The target is Fe2+ transport system protein A from Eubacteriales.

Target sequence: MMTLDKVRRGDMIKIVSIGSAGIKENALRMGINEGAVLTCAEVIPAGPVVLGKHRQEIAIGRNLARSINVELLARVGEARSVNSKLSGEPC

Starting minibinder sequence: GPELEKELRYLFRFLFNIITKIEKGKISKKEVKEAIKSEKKKFPDNKFLQKILRRIERFLLDVIEGKKPDDVMFAVNLKDNTIKMSAQ

Backbone model:
């Protein structure tokens, strides 16, 4: 588990927890809730993290991203990673 | 559709390029305004992108002025072109 500011472009992530109750309520208004699955569309250095979901693009500032915990579900280029090997197929 | 997503990602990259210049002290408020004006000319018939560019300009001018706005979320729905913004 990691914070949203650590994700990379192409990562598929699940929102695990969102900081304080006020931040959580604002995120819900924007369509971000705990349990939501999103893809990282872009990571702008010193700028926002851009998430994509269906036809929605959501840019999240870096300070806010540090208070959002996520689970990495998939990462581009790691299909042959330890996780793929542990799911039982030889590479 | 897919053209709008590409244009939106282009504008976020443009935002990044300007922020980097601001951090290095290599761009002035006047130059930011001219850059935004130039980008608006690339999308003359797209009022939605023009609206996004105005909000980007406001954010960049705040960064130059040393303001530290609360973190901002932008949600852009590409089916109905709605924009939601939250500042904390």
């Amino acid at each position: 588990m990691m914070t949203l500011d650590k994700v990379r472009r192409g990562d598929m992530i699940k929102i695990v927890s969102i900081g304080s109750a006020g931040i959580k309520e604002n995120a819900l208004r924007m369509g971000i809730n705990e349990g939501a699955v999103l893809t990282c569309a872009e990571v702008i250095p010193a700028g926002p993290v851009v998430l994509g979901k269906h036809r929605q693009e959501i840019a999240i500032g870096r300070n806010l991203a540090r208070s959002i915990n996520v689970e990495l579900l998939a990462r581009v280029g790691e299909a042959r990673s330890v996780n793929s090997k542990l799911s039982g197929e030889p590479c | 559709g897919p053209e709008l997503e590409k244009e939106l990602r282009y504008l976020f990259r443009f935002l990044f390029n300007i922020i980097t210049k601001i951090e290095k002290g290599k761009i002035s408020k006047k130059e930011v305004k001219e850059a935004i004006k130039s980008e608006k000319k690339k999308f003359p018939d797209n009022k939605f992108l023009q609206k996004i560019l105005r909000r980007i300009e406001r954010f960049l001018l705040d960064v130059i002025e040393g303001k530290k706005p609360d973190d901002v979320m932008f949600a852009v729905n590409l089916k109905d072109n709605t924009i939601k913004m939250s500042a904390q």

All structures and binding outcomes here are computed predictions, not measurements.

With D70E/D71N/S86A, binding would probably improve over the starting design, and this variant becomes the current lead. On the binder's first strand, Asn71 only grazes target Leu64, where Asp71 rested against it. Ala86, on the second strand, keeps the serine's contact with target Asn26, and loop position 70 has no lasting contact either way. These small changes do not explain the gain.

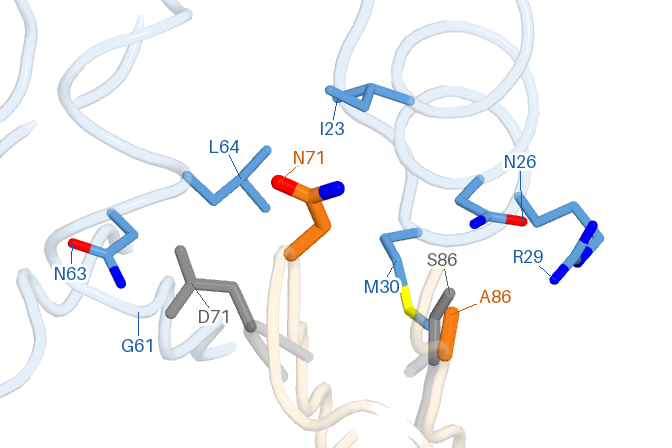
D71N/S86A near target Asn26 and Leu64, with old side chains gray, new ones orange and target residues blue. Here and below, any dashes link polar atoms that lie close in one sampled model; only those that persist from model to model count as bonds in the text.

The predicted outcome for F12K, compared with the current lead, is a wash, so Phe12 stays. This first-helix ring lies against target Val50, Glu57 and Ala59, whereas lysine forms salt bridges with target Glu42 and Glu57. Charge pairing may offset the lost nonpolar contact.

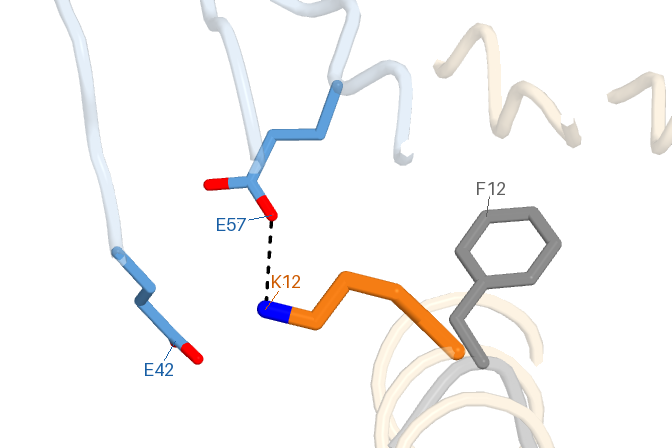
F12K with target Glu42 and Glu57, the old binder laid onto the new pose.

For N77E, the predicted call is much weaker binding. Asn77, on the first strand, only brushes target Arg55 and Gln56. Glutamate might seem to suit a neighboring arginine, yet the variant has no reliable placement on the target, and the old contacts do not say why.

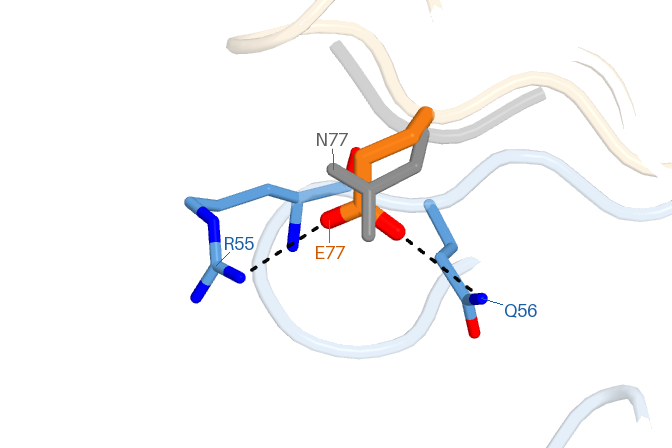
N77E beside target Arg55 and Gln56.

It seems that A75G/V76I/M85K is unfavorable to predicted binding, and no dependable complex emerges. In the current lead, first-strand Ala75 sits against target Met30 and Ile58, Val76 pairs its backbone with target Glu57, and second-strand Met85 skims target Met30. Glycine could loosen the paired strand, but its effect is not isolated.

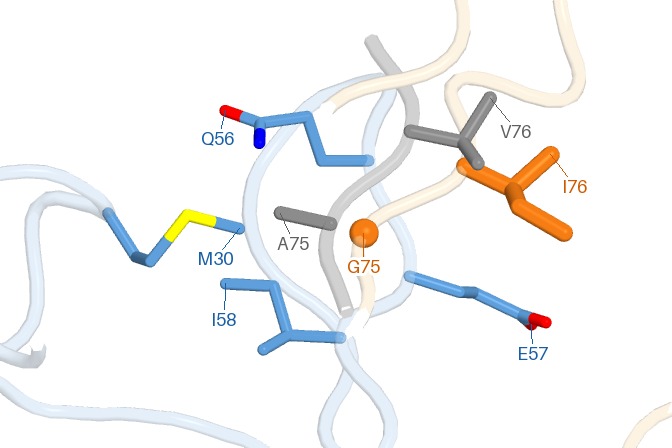
A75G/V76I with target Met30, Glu57 and Ile58.

Introducing R9A/V72I/K84Y is expected to lower binding, and leaves the binder's placement uncertain. It removes the first-helix arginine that pairs with target Glu57, and the second-strand lysine that touches target Met30 and hydrogen-bonds to the backbone of target Arg29. It also enlarges Val72, whose backbone pairs with target Gly61. Any of these could contribute.

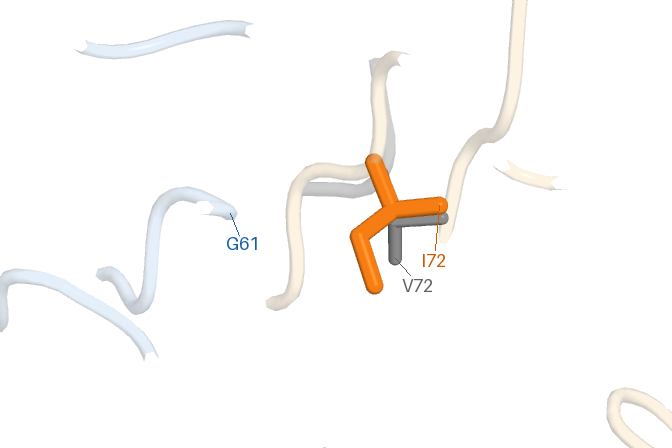
V72I beside target Gly61.

With Q88N, predicted binding improves greatly, and the variant becomes the current lead. At the end of the second strand, Gln88 rests on target Gly22, while the shorter Asn88 hydrogen-bonds to target Asn26. The binder's first helix also gains contacts: Glu5 forms a salt bridge with target Arg55, and Phe12 and Phe16 reach target Ile58 and Val50, respectively. The shorter amide may let the whole binder seat better.

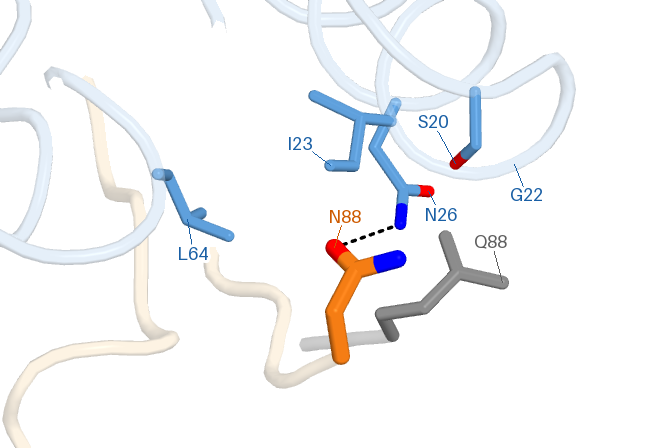
Q88N with target Gly22, Ile23 and Asn26.

The computed outcome for G66K/M73I/N77D is essentially a tie, and the current lead stands. On the first strand, Ile73 keeps most of the methionine's nonpolar partners while trading target Asn26 for Ile58. Asp77 touches target Gln56 more lightly than Asn77 does, and loop position 66 makes no lasting contact with either side chain.

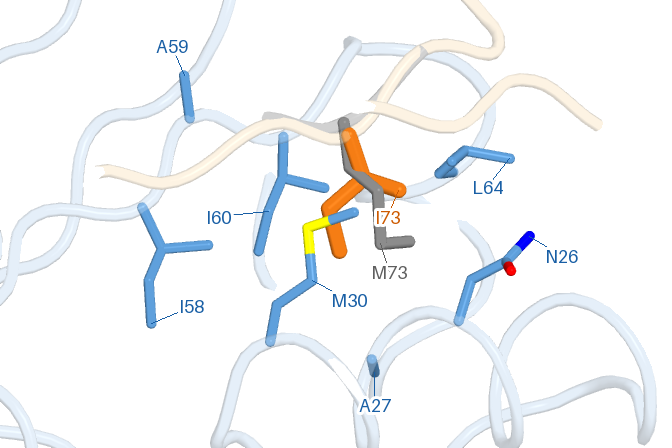
M73I among target Ala27, Met30, Ile58, Ile60 and Leu64.

For E5Y/F16Y/A86Q, the prediction is sharply reduced binding, with no trustworthy bound arrangement. Tyr5 cannot keep the salt bridge from Glu5 to target Arg55. Tyr16 adds a hydroxyl to a ring that lies against target Glu42, Ile44, Pro48 and Val50, and Gln86 adds bulk beside target Asn26. Lost charge pairing and crowding are both plausible causes.

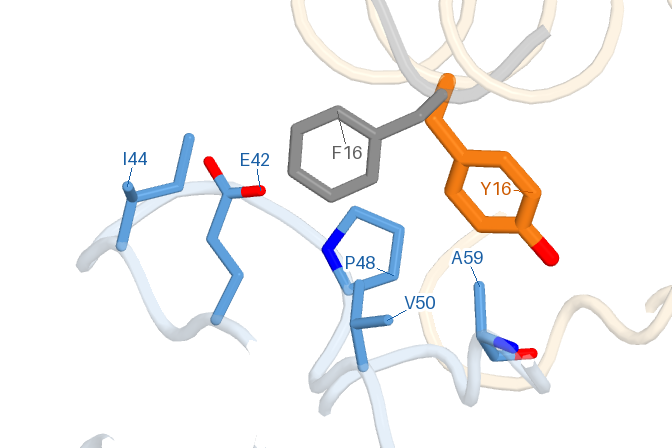
F16Y near target Ile44, Pro48 and Val50, the variant laid onto the earlier design's pose.

F12T/K79F/A86G appears strongly unfavorable to modelled binding, and the variant cannot be placed reliably. It removes the ring covering target Val50 and Glu57 through Ala59, the loop lysine alongside target Arg55, and the methyl against target Asn26. Since lysine is tolerated at binder position 12, losing the ring may not be the whole explanation.

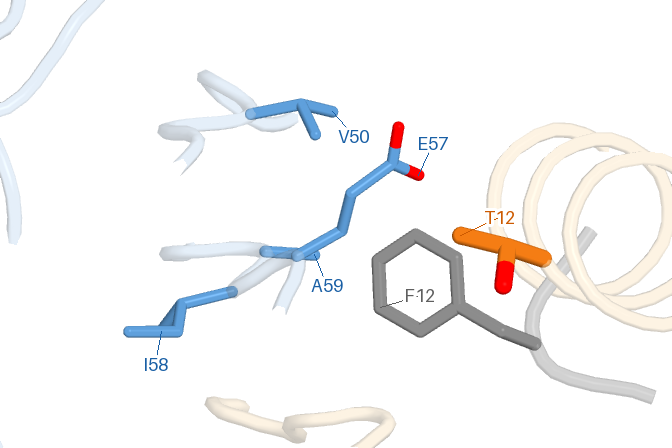
F12T with target Val50, Glu57, Ile58 and Ala59.

Introducing T20S/N71Y/K79G is predicted to lower binding. On the first helix, Ser20 gives up the threonine's contact with target Ile44, while Gly79 scarcely reaches target Arg55. Tyr71 adds contact with target Ile23 and hydrogen-bonds to target Asn26 instead of Asn63. The binder shifts and its Arg13 loses a salt bridge with target Glu42, so the losses may outweigh what tyrosine adds.

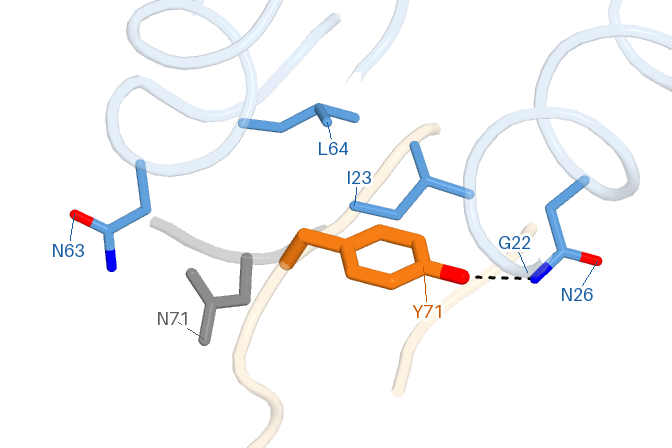
N71Y with target Ile23, Asn26, Asn63 and Leu64.

If M73I were made alone, binding would probably be compromised. Isoleucine picks up target Ile23 and Ile58 and leaves Asn26, but binder Ile19, Lys24 and Asn77 lose their respective contacts with target Pro48, Ala46 and Gln56. The branched side chain may fit locally while unsettling the rest of this interface.

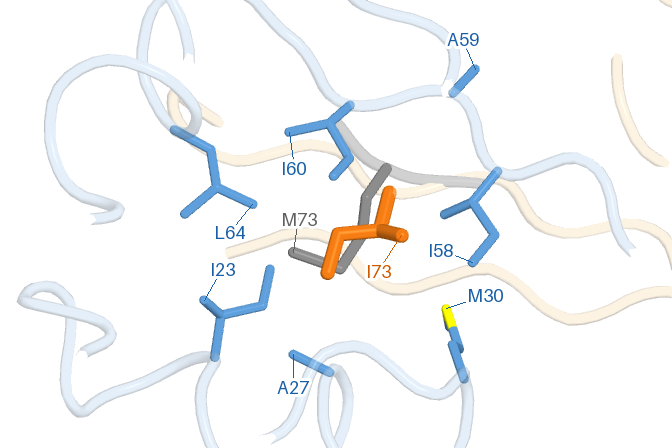
M73I with target Ile23, Ala27, Met30, Ile58 and Ile60.

The predicted outcome for F16V/M73I/A75S is a gain, and all three substitutions pass into the current lead. Val16 only skims the patch around target Ile44, Pro48 and Val50 that Phe16 covers. Ile73 nestles among target Ile23, Ala27, Met30, Ile58 and Ile60, and Ser75 keeps the alanine's partners. Binder Glu23 newly reaches target Gly61 and the backbone of target Arg62. Because M73I alone is unfavorable, one or both companions must matter; perhaps the smaller Val16 lets the helix settle differently.

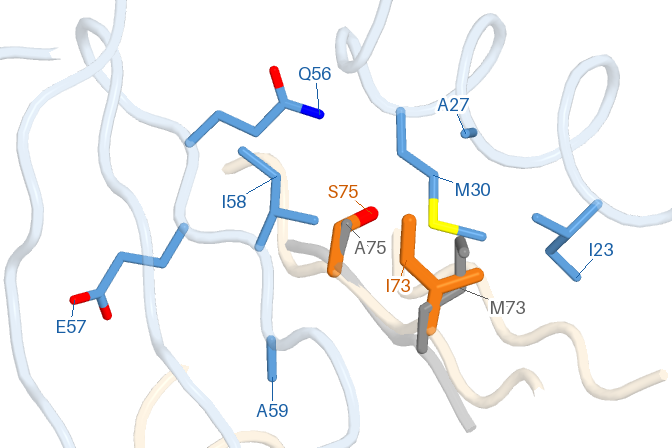
M73I/A75S with target Ile23, Ala27, Met30 and Ile58.

For S75M/V76Q/K84T, the predicted call is a large drop in binding. Met75 adds contact with target Gln56, and Gln76 adds a hydrogen bond to target Glu57. However, Thr84 loses the lysine's bond to the backbone of target Arg29, Asn88 loses its bond to that of target Gly22, and Ile73 leaves target Ile23. Extra bulk on the first strand may disturb the second strand's hold.

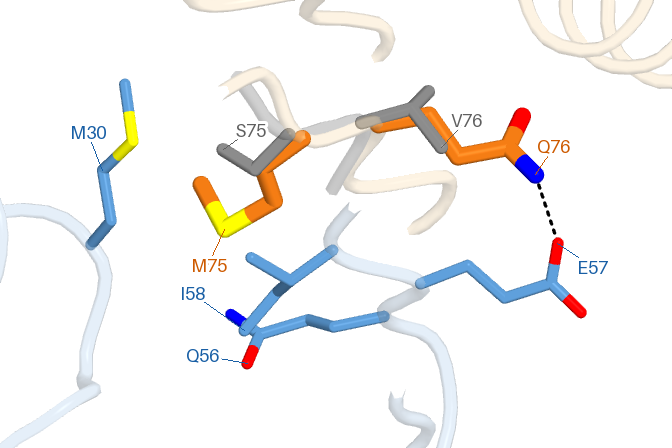
S75M/V76Q with target Met30, Gln56, Glu57 and Ile58.

It seems that K24R/N71F/V76I works against predicted binding. On the first helix, Arg24 keeps target Ala46 and adds a bond to the backbone of target Pro45, while Ile76 preserves strand pairing. Phe71 spreads over target Ile23, Asn26 and Leu64 but forfeits the asparagine's hydrogen bond to target Ser20, and neighboring Glu70 loses its backbone bond to target Leu64. Those polar losses may be what costs the variant.

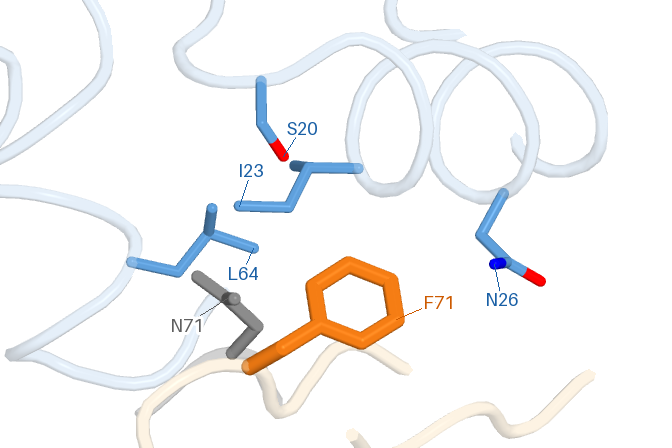
N71F with target Ser20, Ile23, Asn26 and Leu64.

Introducing K79E is expected to leave binding about the same, and it is not carried forward. Glutamate forms a salt bridge with target Arg55, which Lys79 hardly touches in the current lead. A charge pair on a loop may gain little over contact with water.

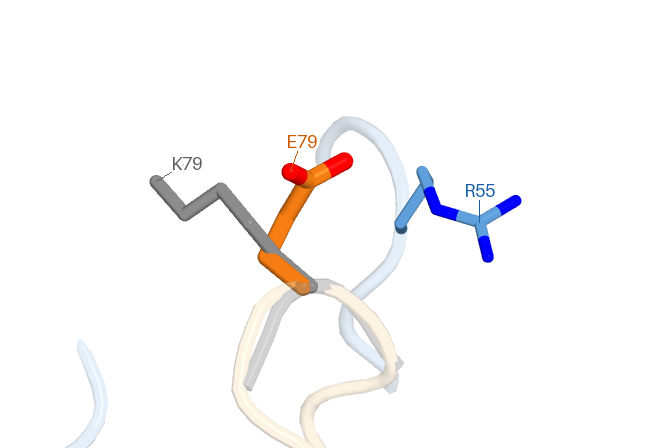
K79E beside target Arg55.

If E23Q were made, binding would probably be unchanged, so Glu23 stays. The first-helix glutamate meets target Gly61 and the backbone of target Arg62, while glutamine turns to target Ala46 and bonds to its backbone. One polar contact appears to stand in for the other.

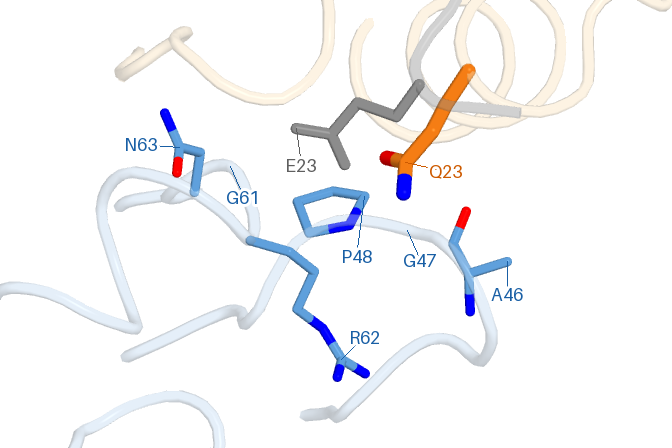
E23Q with target Ala46, Gly61 and Arg62.

The computed outcome for F12Y/K84P/A86P is a heavy loss, with no credible bound structure. Tyr12 adds a hydroxyl to the ring facing target Val50, Glu57 and Ala59. The prolines replace residues touching target Arg29, Met30 and Asn26. Proline lacks a backbone amide hydrogen, so two of them could well disrupt the second strand, though their effect is not separated from the tyrosine's.

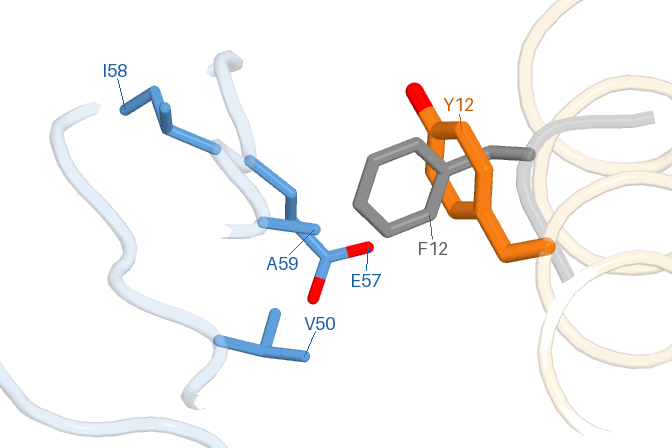
F12Y near target Val50, Glu57 and Ala59, the variant laid onto the earlier design's pose.

The best design overall carries F16V/D70E/D71N/M73I/A75S/S86A/Q88N. It has a confidently modelled interface and is predicted to bind far better than the starting design.

Final sequence: GPELEKELRYLFRFLVNIITKIEKGKISKKEVKEAIKSEKKKFPDNKFLQKILRRIERFLLDVIEGKKPENVIFSVNLKDNTIKMAAN

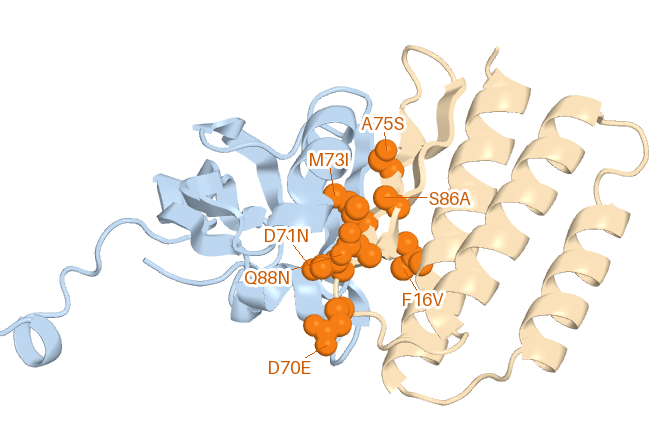
The final complex, with the target pale blue, the binder pale orange and side chains that differ from the start as orange spheres.

The predictions favor a binder whose first strand pairs with the target's backbone, joining binder positions 72, 74, 76 and 78 to target Gly61, Ala59, Glu57 and Arg55. Along that strand, they favor a nonpolar side chain at 73 and a small one, alanine or serine, at 75, both facing the patch around target Met30. Isoleucine at 73 depends on context, giving a gain only alongside Val16 and Ser75. On the second strand, Asn88 is the clearest single improvement, and the best design keeps a small residue at 86 and a lysine at 84 that reaches the target's backbone.

On the first helix, the predictions accept phenylalanine or lysine at 12 and glutamate or glutamine at 23. The best design also retains salt bridges from Glu5 and Arg13 to target Arg55 and Glu42. Glutamate at binder position 77 is the clearest thing to avoid. Aromatic residues at 71, bulk at 75 or 86, and glycine or proline in the strands also accompany predicted losses, though only in combined substitutions. An added local contact is a poor guide by itself, since several variants gain one while losing contacts elsewhere.